# Fitting a nanobody to a PucR helix-turn-helix domain

The surface this nanobody covers is mostly helical, a patch of hydrophobic side chains with charged residues and short loops alongside. It belongs to a PucR C-terminal helix-turn-helix domain-containing protein from Actinomycetes.

Target sequence: MAAQDERRDAQLLATLRAWLGSGFSVAQTAKALTVHVNTVGQRLARIEKLTARDLRLANTRLDLQLALHVWDILQVQTP

Starting nanobody: DVQLVESGGGLVQPGGSLRLSCAASESLSSIFLMAWYRQGPGEQRELVAVILSSGTAKYADSVKGRFTISRDNAKNMVYLLMSNLRPEDTAVYYCNRVDLDPWGQGTQVTVSS

A model of the two together, with the target as the first chain:
């Protein structure tokens, strides 16, 4: 449970980071992560479900960038 | 504005345990990340633990293995279970979703023999 959830969350976070960094481009995100665009779309839909936020809104995008910054302050210890 | 109310602090002996609670005025399901911070006397506020909406968490090295952050989205609650407490854990503890919110009053934890 915990190890599987951490792996899923790491994939969601990597996808979110790449998507925000590419100017919200699904195609560039898919290229950066070496996954299909459908996989990027599924992961972004999961993030929308988990947050109940619309990723098209600028304040949502800003909030998620700030959340990633807070998350990154604590170094991830590789299991 | 989101209002966050911390509670559960107190005086404990070294090695003791406490569970802190953070009640949110808005639904936590719309908040991707929640965090606990602490500030000791004369110190800067420091990040202690973070938790994602999925339940995945990270911890500062100083508390890893001793503290557990959790959230209950149905109850709009975030918790910090503190075990094996040490005098250096003495601080006012705060919860916050991101540095965009005003800080609450916090809850005092004092670890003293």
């Amino acid at each position: 449970m915990a190890a599987q959830d951490e792996r899923r969350d790491a994939q969601l976070l990597a996808t979110l980071r790449a998507w925000l960094g590419s100017g919200f481009s699904v195609a560039q995100t898919a290229k950066a992560l070496t996954v299909h665009v459908n996989t990027v779309g599924q992961r972004l839909a999961r993030i929308e479900k988990l947050t109940a936020r619309d990723l098209r809104l600028a304040n949502t995008r800003l909030d998620l960038q700030l959340a990633l910054h807070v998350w990154d302050i604590l170094q991830v210890q590789t299991p | 504005d989101v209002q966050l109310v911390e509670s559960g602090g107190g005086l404990v002996q070294p090695g003791g345990s406490l569970r802190l609670s953070c009640a949110a005025s808005e639904s936590l399901s719309s908040i991707f990340l929640m965090a606990w911070y602490r500030q000791g006397p004369g110190e800067q506020r420091e990040l202690v633990a973070v938790i994602l909406s999925s339940g995945t968490a990270k911890y500062a090295d100083s508390v890893k293995g001793r503290f557990t952050i959790s959230r209950d989205n149905a109850k709009n609650m975030v918790y910090l279970l503190m075990s094996n407490l040490r005098p250096e854990d003495t601080a006012v503890y705060y919860c916050n979703r991101v540095d965009l919110d005003p800080w609450g009053q916090g809850t005092q934890v004092t670890v003293s023999s």

All structures and binding changes here are computational predictions, not observations. Numbering runs sequentially along each chain rather than following an antibody scheme, and CDR1 to CDR3 are the nanobody's variable loops.

## 1. Lys58 to Leu and Val98 to Phe

The binder's Lys58, in CDR2, lies against target Trp71 and Leu74 and hydrogen-bonds to the Trp71 backbone. Its Val98, in CDR3, touches target Leu66. Consider Lys58 to Leu with Val98 to Phe, which is predicted to worsen binding. No reliable bound structure emerges. A lost hydrogen bond or added bulk could be responsible, and the starting design remains the running best.

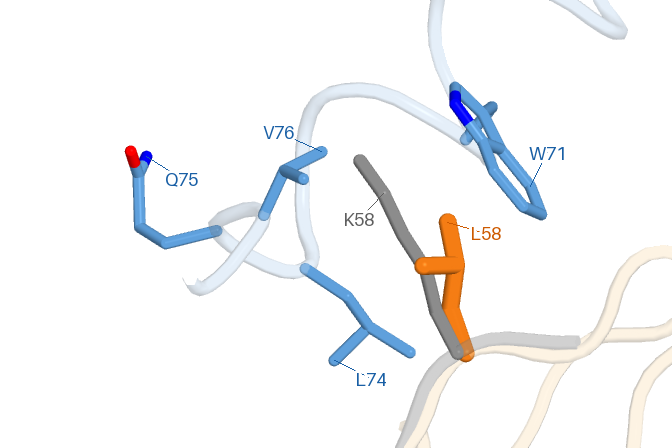
Lys58 to Leu overlaid on the earlier pose near target Trp71 and Leu74, with the old side chain gray, the new one orange and target residues blue. Throughout, dashed lines are the polar contacts of just the one model drawn; the text follows the consensus of the predictions, so the two can differ.

## 2. Thr56 to Ser

Thr56, in CDR2, touches and hydrogen-bonds to target Asp9. Swap in serine and the candidate is expected to bind much like the running best. The hydrogen bond survives without the packing, suggesting that the hydroxyl matters more than the methyl group. The edit is not kept.

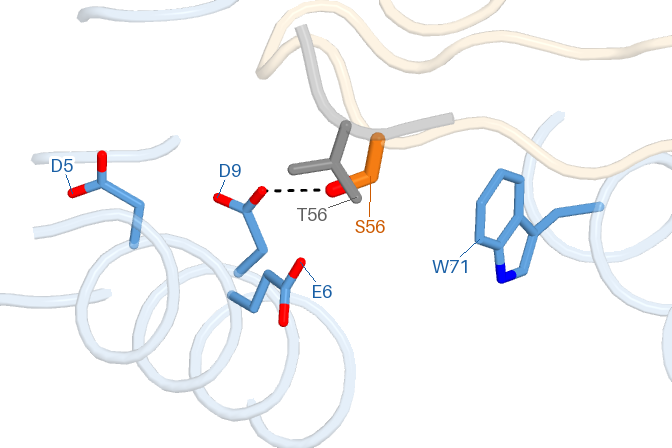
Thr56 to Ser near target Asp9 and Trp71.

## 3. Phe32 to Pro

Phe32, in CDR1, nestles among target Leu13, Thr51, Leu64 and Ala67. Taken on its own, Phe32 to Pro appears to disfavor binding in the model. The candidate cannot be placed confidently and is dropped. Proline probably fills this hydrophobic site poorly and may distort the loop.

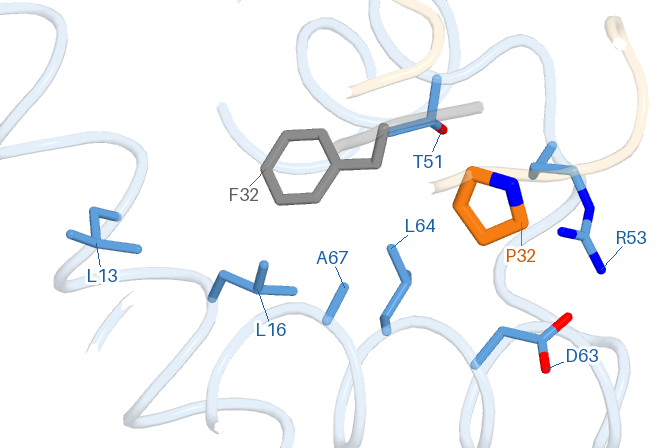
Phe32 to Pro among target Leu13, Thr51, Leu64 and Ala67.

## 4. Ser54 to Gly

Ser54, in CDR2, hydrogen-bonds to target Asp9. Think of Ser54 to Gly as a neutral edit for predicted binding. The binder's backbone at Gly54 and Thr56 now bonds to Asp9, perhaps compensating for the missing hydroxyl. Thr56 also reaches target Trp71, while binder Leu33 loses target Val70. Serine stays.

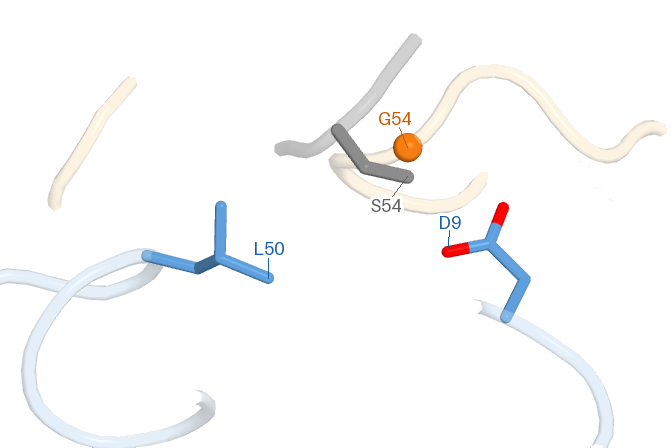
Ser54 to Gly near target Asp9 and Leu50.

## 5. Asp99 to Pro

Asp99, in CDR3, makes no consistent contact with the target. The binder with Asp99 to Pro is predicted to outbind the running best by a wide margin, and replaces it. Pro99 only grazes target Val70, so contacts do not explain the gain. Proline may stiffen the loop, or it may help to remove a charge beside a hydrophobic surface.

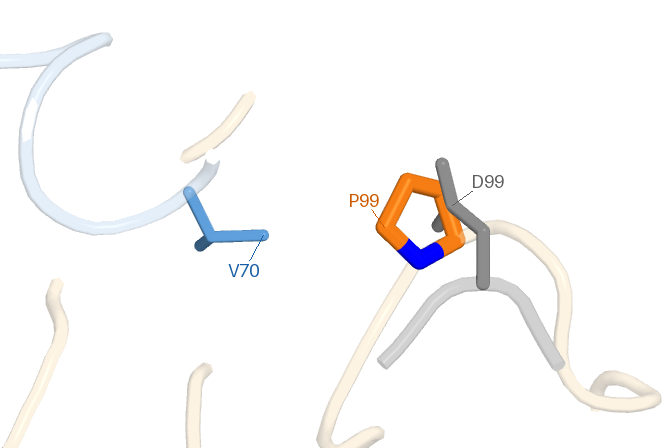
Asp99 to Pro beside target Val70.

## 6. Thr56 to Ile and Lys58 to Val

Binder Thr56 hydrogen-bonds to target Asp9, and binder Lys58 to the backbone of target Trp71. For the binder carrying Thr56 to Ile and Lys58 to Val, computed association is strongly disfavored relative to the running best. The pose is uncertain, but neither new side chain can hydrogen-bond, a plausible cost. Both edits are discarded.

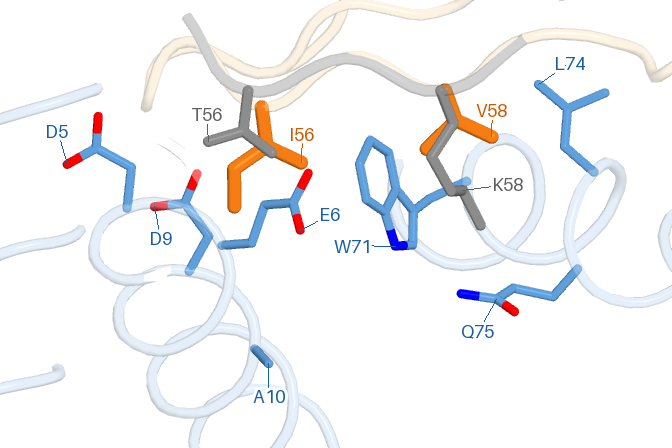
Thr56 to Ile and Lys58 to Val overlaid on the earlier pose near target Asp9, Trp71 and Leu74.

## 7. Lys58 to Trp

Binder Lys58 combines its hydrogen bond with packing against target Trp71 and Leu74. Consider Lys58 to Trp, which sharply worsens predicted binding. The candidate has no dependable pose and is set aside. A broad, rigid ring probably cannot replace a flexible chain whose amine reaches the target's backbone.

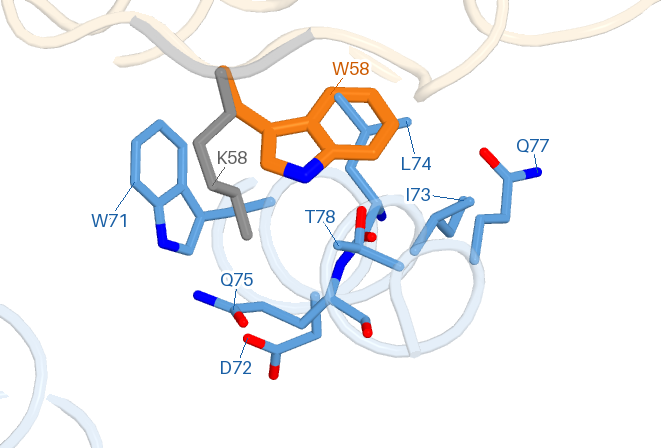
Lys58 to Trp overlaid on the earlier pose near target Trp71, Leu74 and Gln77.

## 8. Ser29 to Arg

Ser29, in CDR1, only brushes target Leu50, Thr51 and Ala52. Swap in arginine and the nanobody ends up a stronger predicted binder, becoming the running best. Arg29 lies along target Thr51 and Ala52 and hydrogen-bonds to the backbone of Lys49 and Leu50, while binder Phe32 gains target Leu16. Arginine's positive tip likely suits the exposed carbonyls where this target helix ends.

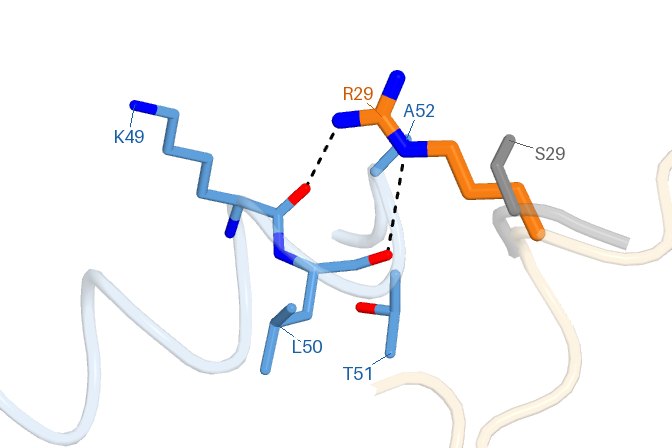
Ser29 to Arg beside target Lys49, Leu50, Thr51 and Ala52.

## 9. Ser30 to Phe and Tyr59 to Phe

Ser30, in CDR1, touches target Arg53 and hydrogen-bonds to it through the binder's backbone. Tyr59, in CDR2, skims target Leu74. Taken together, these edits to phenylalanine appear to disfavor modelled binding, and neither is kept. Phe30 retains the Arg53 contacts and adds target Ala52, but binder Arg29 loses its hydrogen bonds and its contact with target Thr51. That loss may outweigh the added packing.

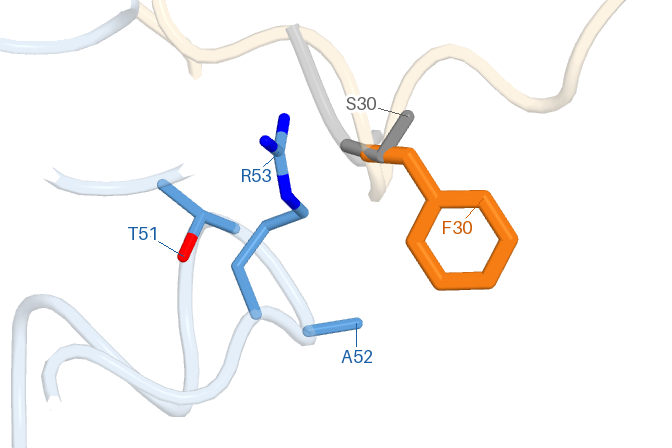
Ser30 to Phe near target Thr51, Ala52 and Arg53.

## 10. Tyr59 to Phe

Binder Tyr59, in marginal contact with target Leu74, now changes alone. Think of Tyr59 to Phe as neutral for computed binding. Its backbone gains a hydrogen bond to target Gln77 without evident benefit, and tyrosine stays. The previous setback therefore probably involves Ser30 to Phe.

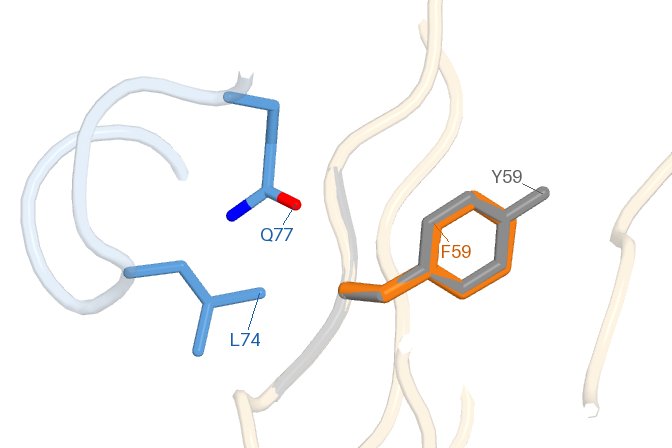
Tyr59 to Phe near target Leu74 and Gln77.

## 11. Phe32 to Trp and Ser53 to Asn

Binder Phe32 sits against target Leu13, Leu16, Thr51 and Leu64, while Ser53, in CDR2, grazes target Leu50 and Thr51. The binder with Phe32 to Trp and Ser53 to Asn is predicted to underperform the running best, and is dropped. Trp32 keeps the same neighbors and Asn53 bonds to the backbone of target Leu50. Despite extra packing elsewhere, binder Arg29 again loses its hydrogen bonds. Either larger residue might be displacing it.

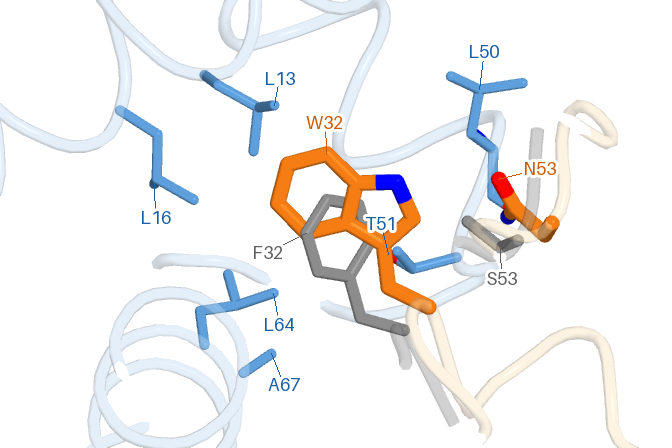
Phe32 to Trp and Ser53 to Asn near target Leu13, Leu50, Thr51 and Leu64.

## 12. Leu52 to Val and Lys58 to Gln

Leu52, in CDR2, rests on target Leu13 and Trp71. Binder Lys58 by now bonds to the backbone of target Trp71 and Leu74. For the binder carrying Leu52 to Val and Lys58 to Gln, predicted association is far less favorable than for the running best. No trustworthy pose results, and neither edit is retained. Shorter reach at either position, or the lost charge, could be responsible.

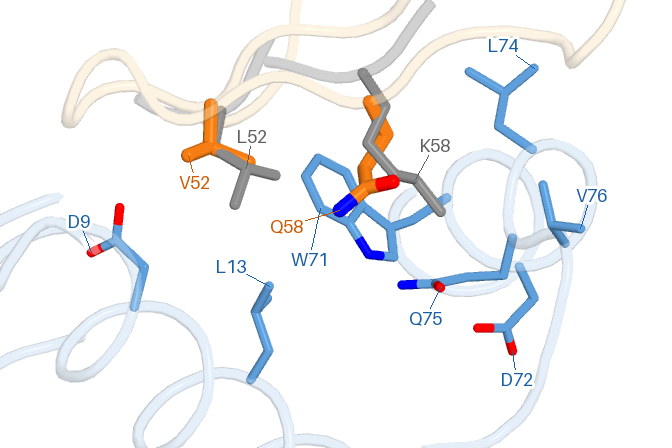
Leu52 to Val and Lys58 to Gln near target Leu13, Trp71 and Leu74.

## 13. Arg29 to Leu

Binder Arg29 bonds to the backbone of target Lys49 and Leu50. Consider Arg29 to Leu, which is expected to worsen binding greatly. The bound arrangement is uncertain, but leucine's side chain has no donor for those carbonyls, a likely handicap. Arginine stays.

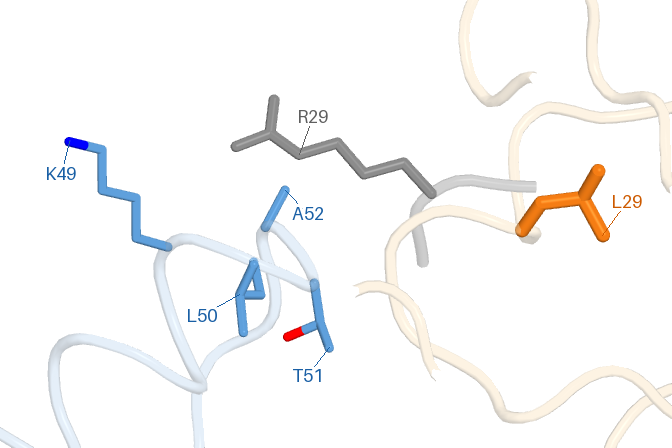
Arg29 to Leu overlaid on the earlier pose near target Lys49 through Ala52.

## 14. Phe32 to Ala and Thr56 to Met

Binder Phe32 occupies the target's leucine-rich site, and binder Thr56 bonds to target Asp9. Swap in Phe32 to Ala and Thr56 to Met, and the nanobody ends up a much weaker predicted binder. It cannot be positioned reliably and is discarded. Losing the ring or the hydroxyl could each hurt, and this candidate cannot separate them.

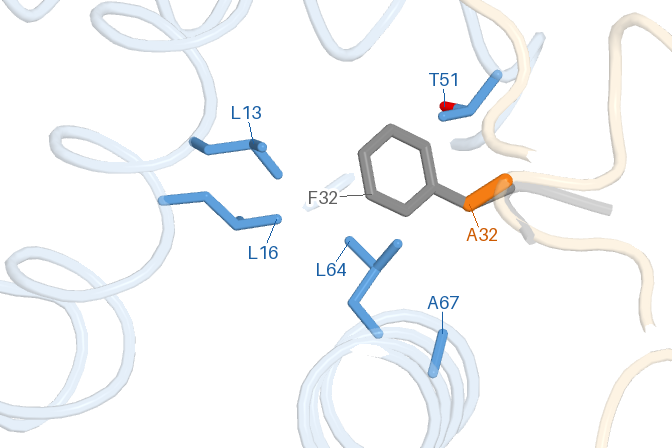
Phe32 to Ala among target Leu13, Leu16, Thr51 and Leu64.

## 15. Leu52 to Ile and Thr56 to Ser

Binder Leu52 touches target Leu13 and Trp71, while binder Thr56 engages target Asp9. Taken as a pair, Leu52 to Ile and Thr56 to Ser appear to favor predicted binding, and both enter the running best. Each keeps its predecessor's contacts, and binder Ser53 settles against target Leu50. Thr56 to Ser was neutral in an earlier background, hinting that isoleucine's shape helps, but Ile52 is not tested alone.

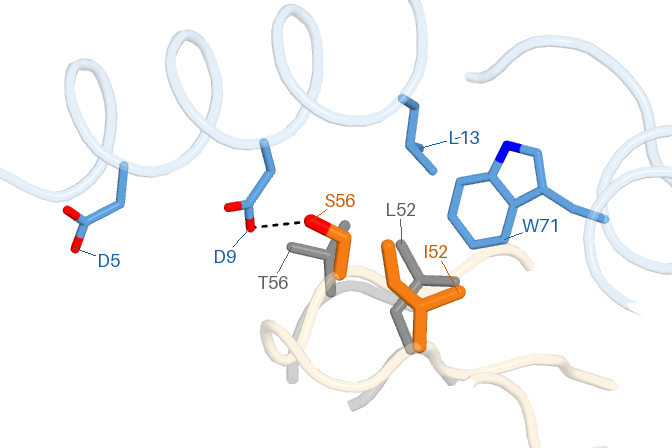
Leu52 to Ile and Thr56 to Ser near target Asp9, Leu13 and Trp71.

## 16. Arg29 to Ile

Binder Arg29 still bonds to the backbone of target Lys49 and Leu50 and lies along Thr51 and Ala52. Think of Arg29 to Ile as a downgrade to predicted binding. Ile29 retains only target Thr51. Binder Lys58 loses its bond to target Leu74 and its contact with Gln77, though binder Val98 gains target Val70. As with leucine, missing hydrogen bonds are the likely cost, so arginine stays.

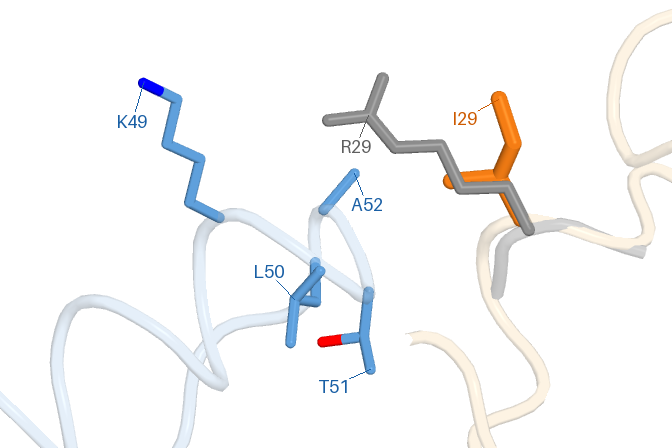
Arg29 to Ile beside target Lys49 through Ala52.

## What this target wants from a binder

The overall best is candidate 15, carrying Ser29 to Arg, Leu52 to Ile, Thr56 to Ser and Asp99 to Pro. It is predicted to bind far better than the start, with a confidently modelled interface.

Final nanobody: DVQLVESGGGLVQPGGSLRLSCAASESLRSIFLMAWYRQGPGEQRELVAVIISSGSAKYADSVKGRFTISRDNAKNMVYLLMSNLRPEDTAVYYCNRVPLDPWGQGTQVTVSS

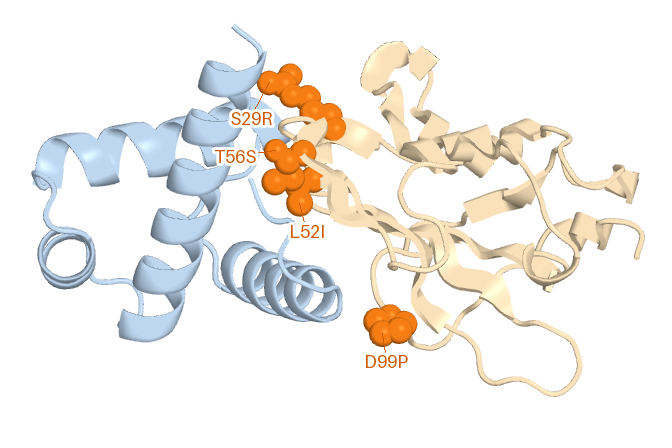
The final complex, with the target pale blue, the binder pale orange and side chains that differ from the start as orange spheres.

The predictions favor a hydrophobic center, with binder Phe32 among target Leu13, Leu16 and Leu64, and binder Ile52 against target Leu13 and Trp71. The binder's Leu33, Leu47, Val50 and Val98 extend this packing across the target from Leu66 to Leu74, though none is tested alone.

Around that center, they favor long, positively charged donors that reach the target's backbone: binder Arg29 at target Lys49 and Leu50, and binder Lys58 at target Trp71 and Leu74. Small residues at binder positions 54 and 56 supply hydrogen bonds to target Asp9, and proline is strongly favored over aspartate at 99 despite making little contact.

The predictions argue against hydrophobic replacements at binder positions 29 and 58, against giving up the ring at 32 and, more tentatively, against added bulk at 30, 32 or 53 that may dislodge Arg29.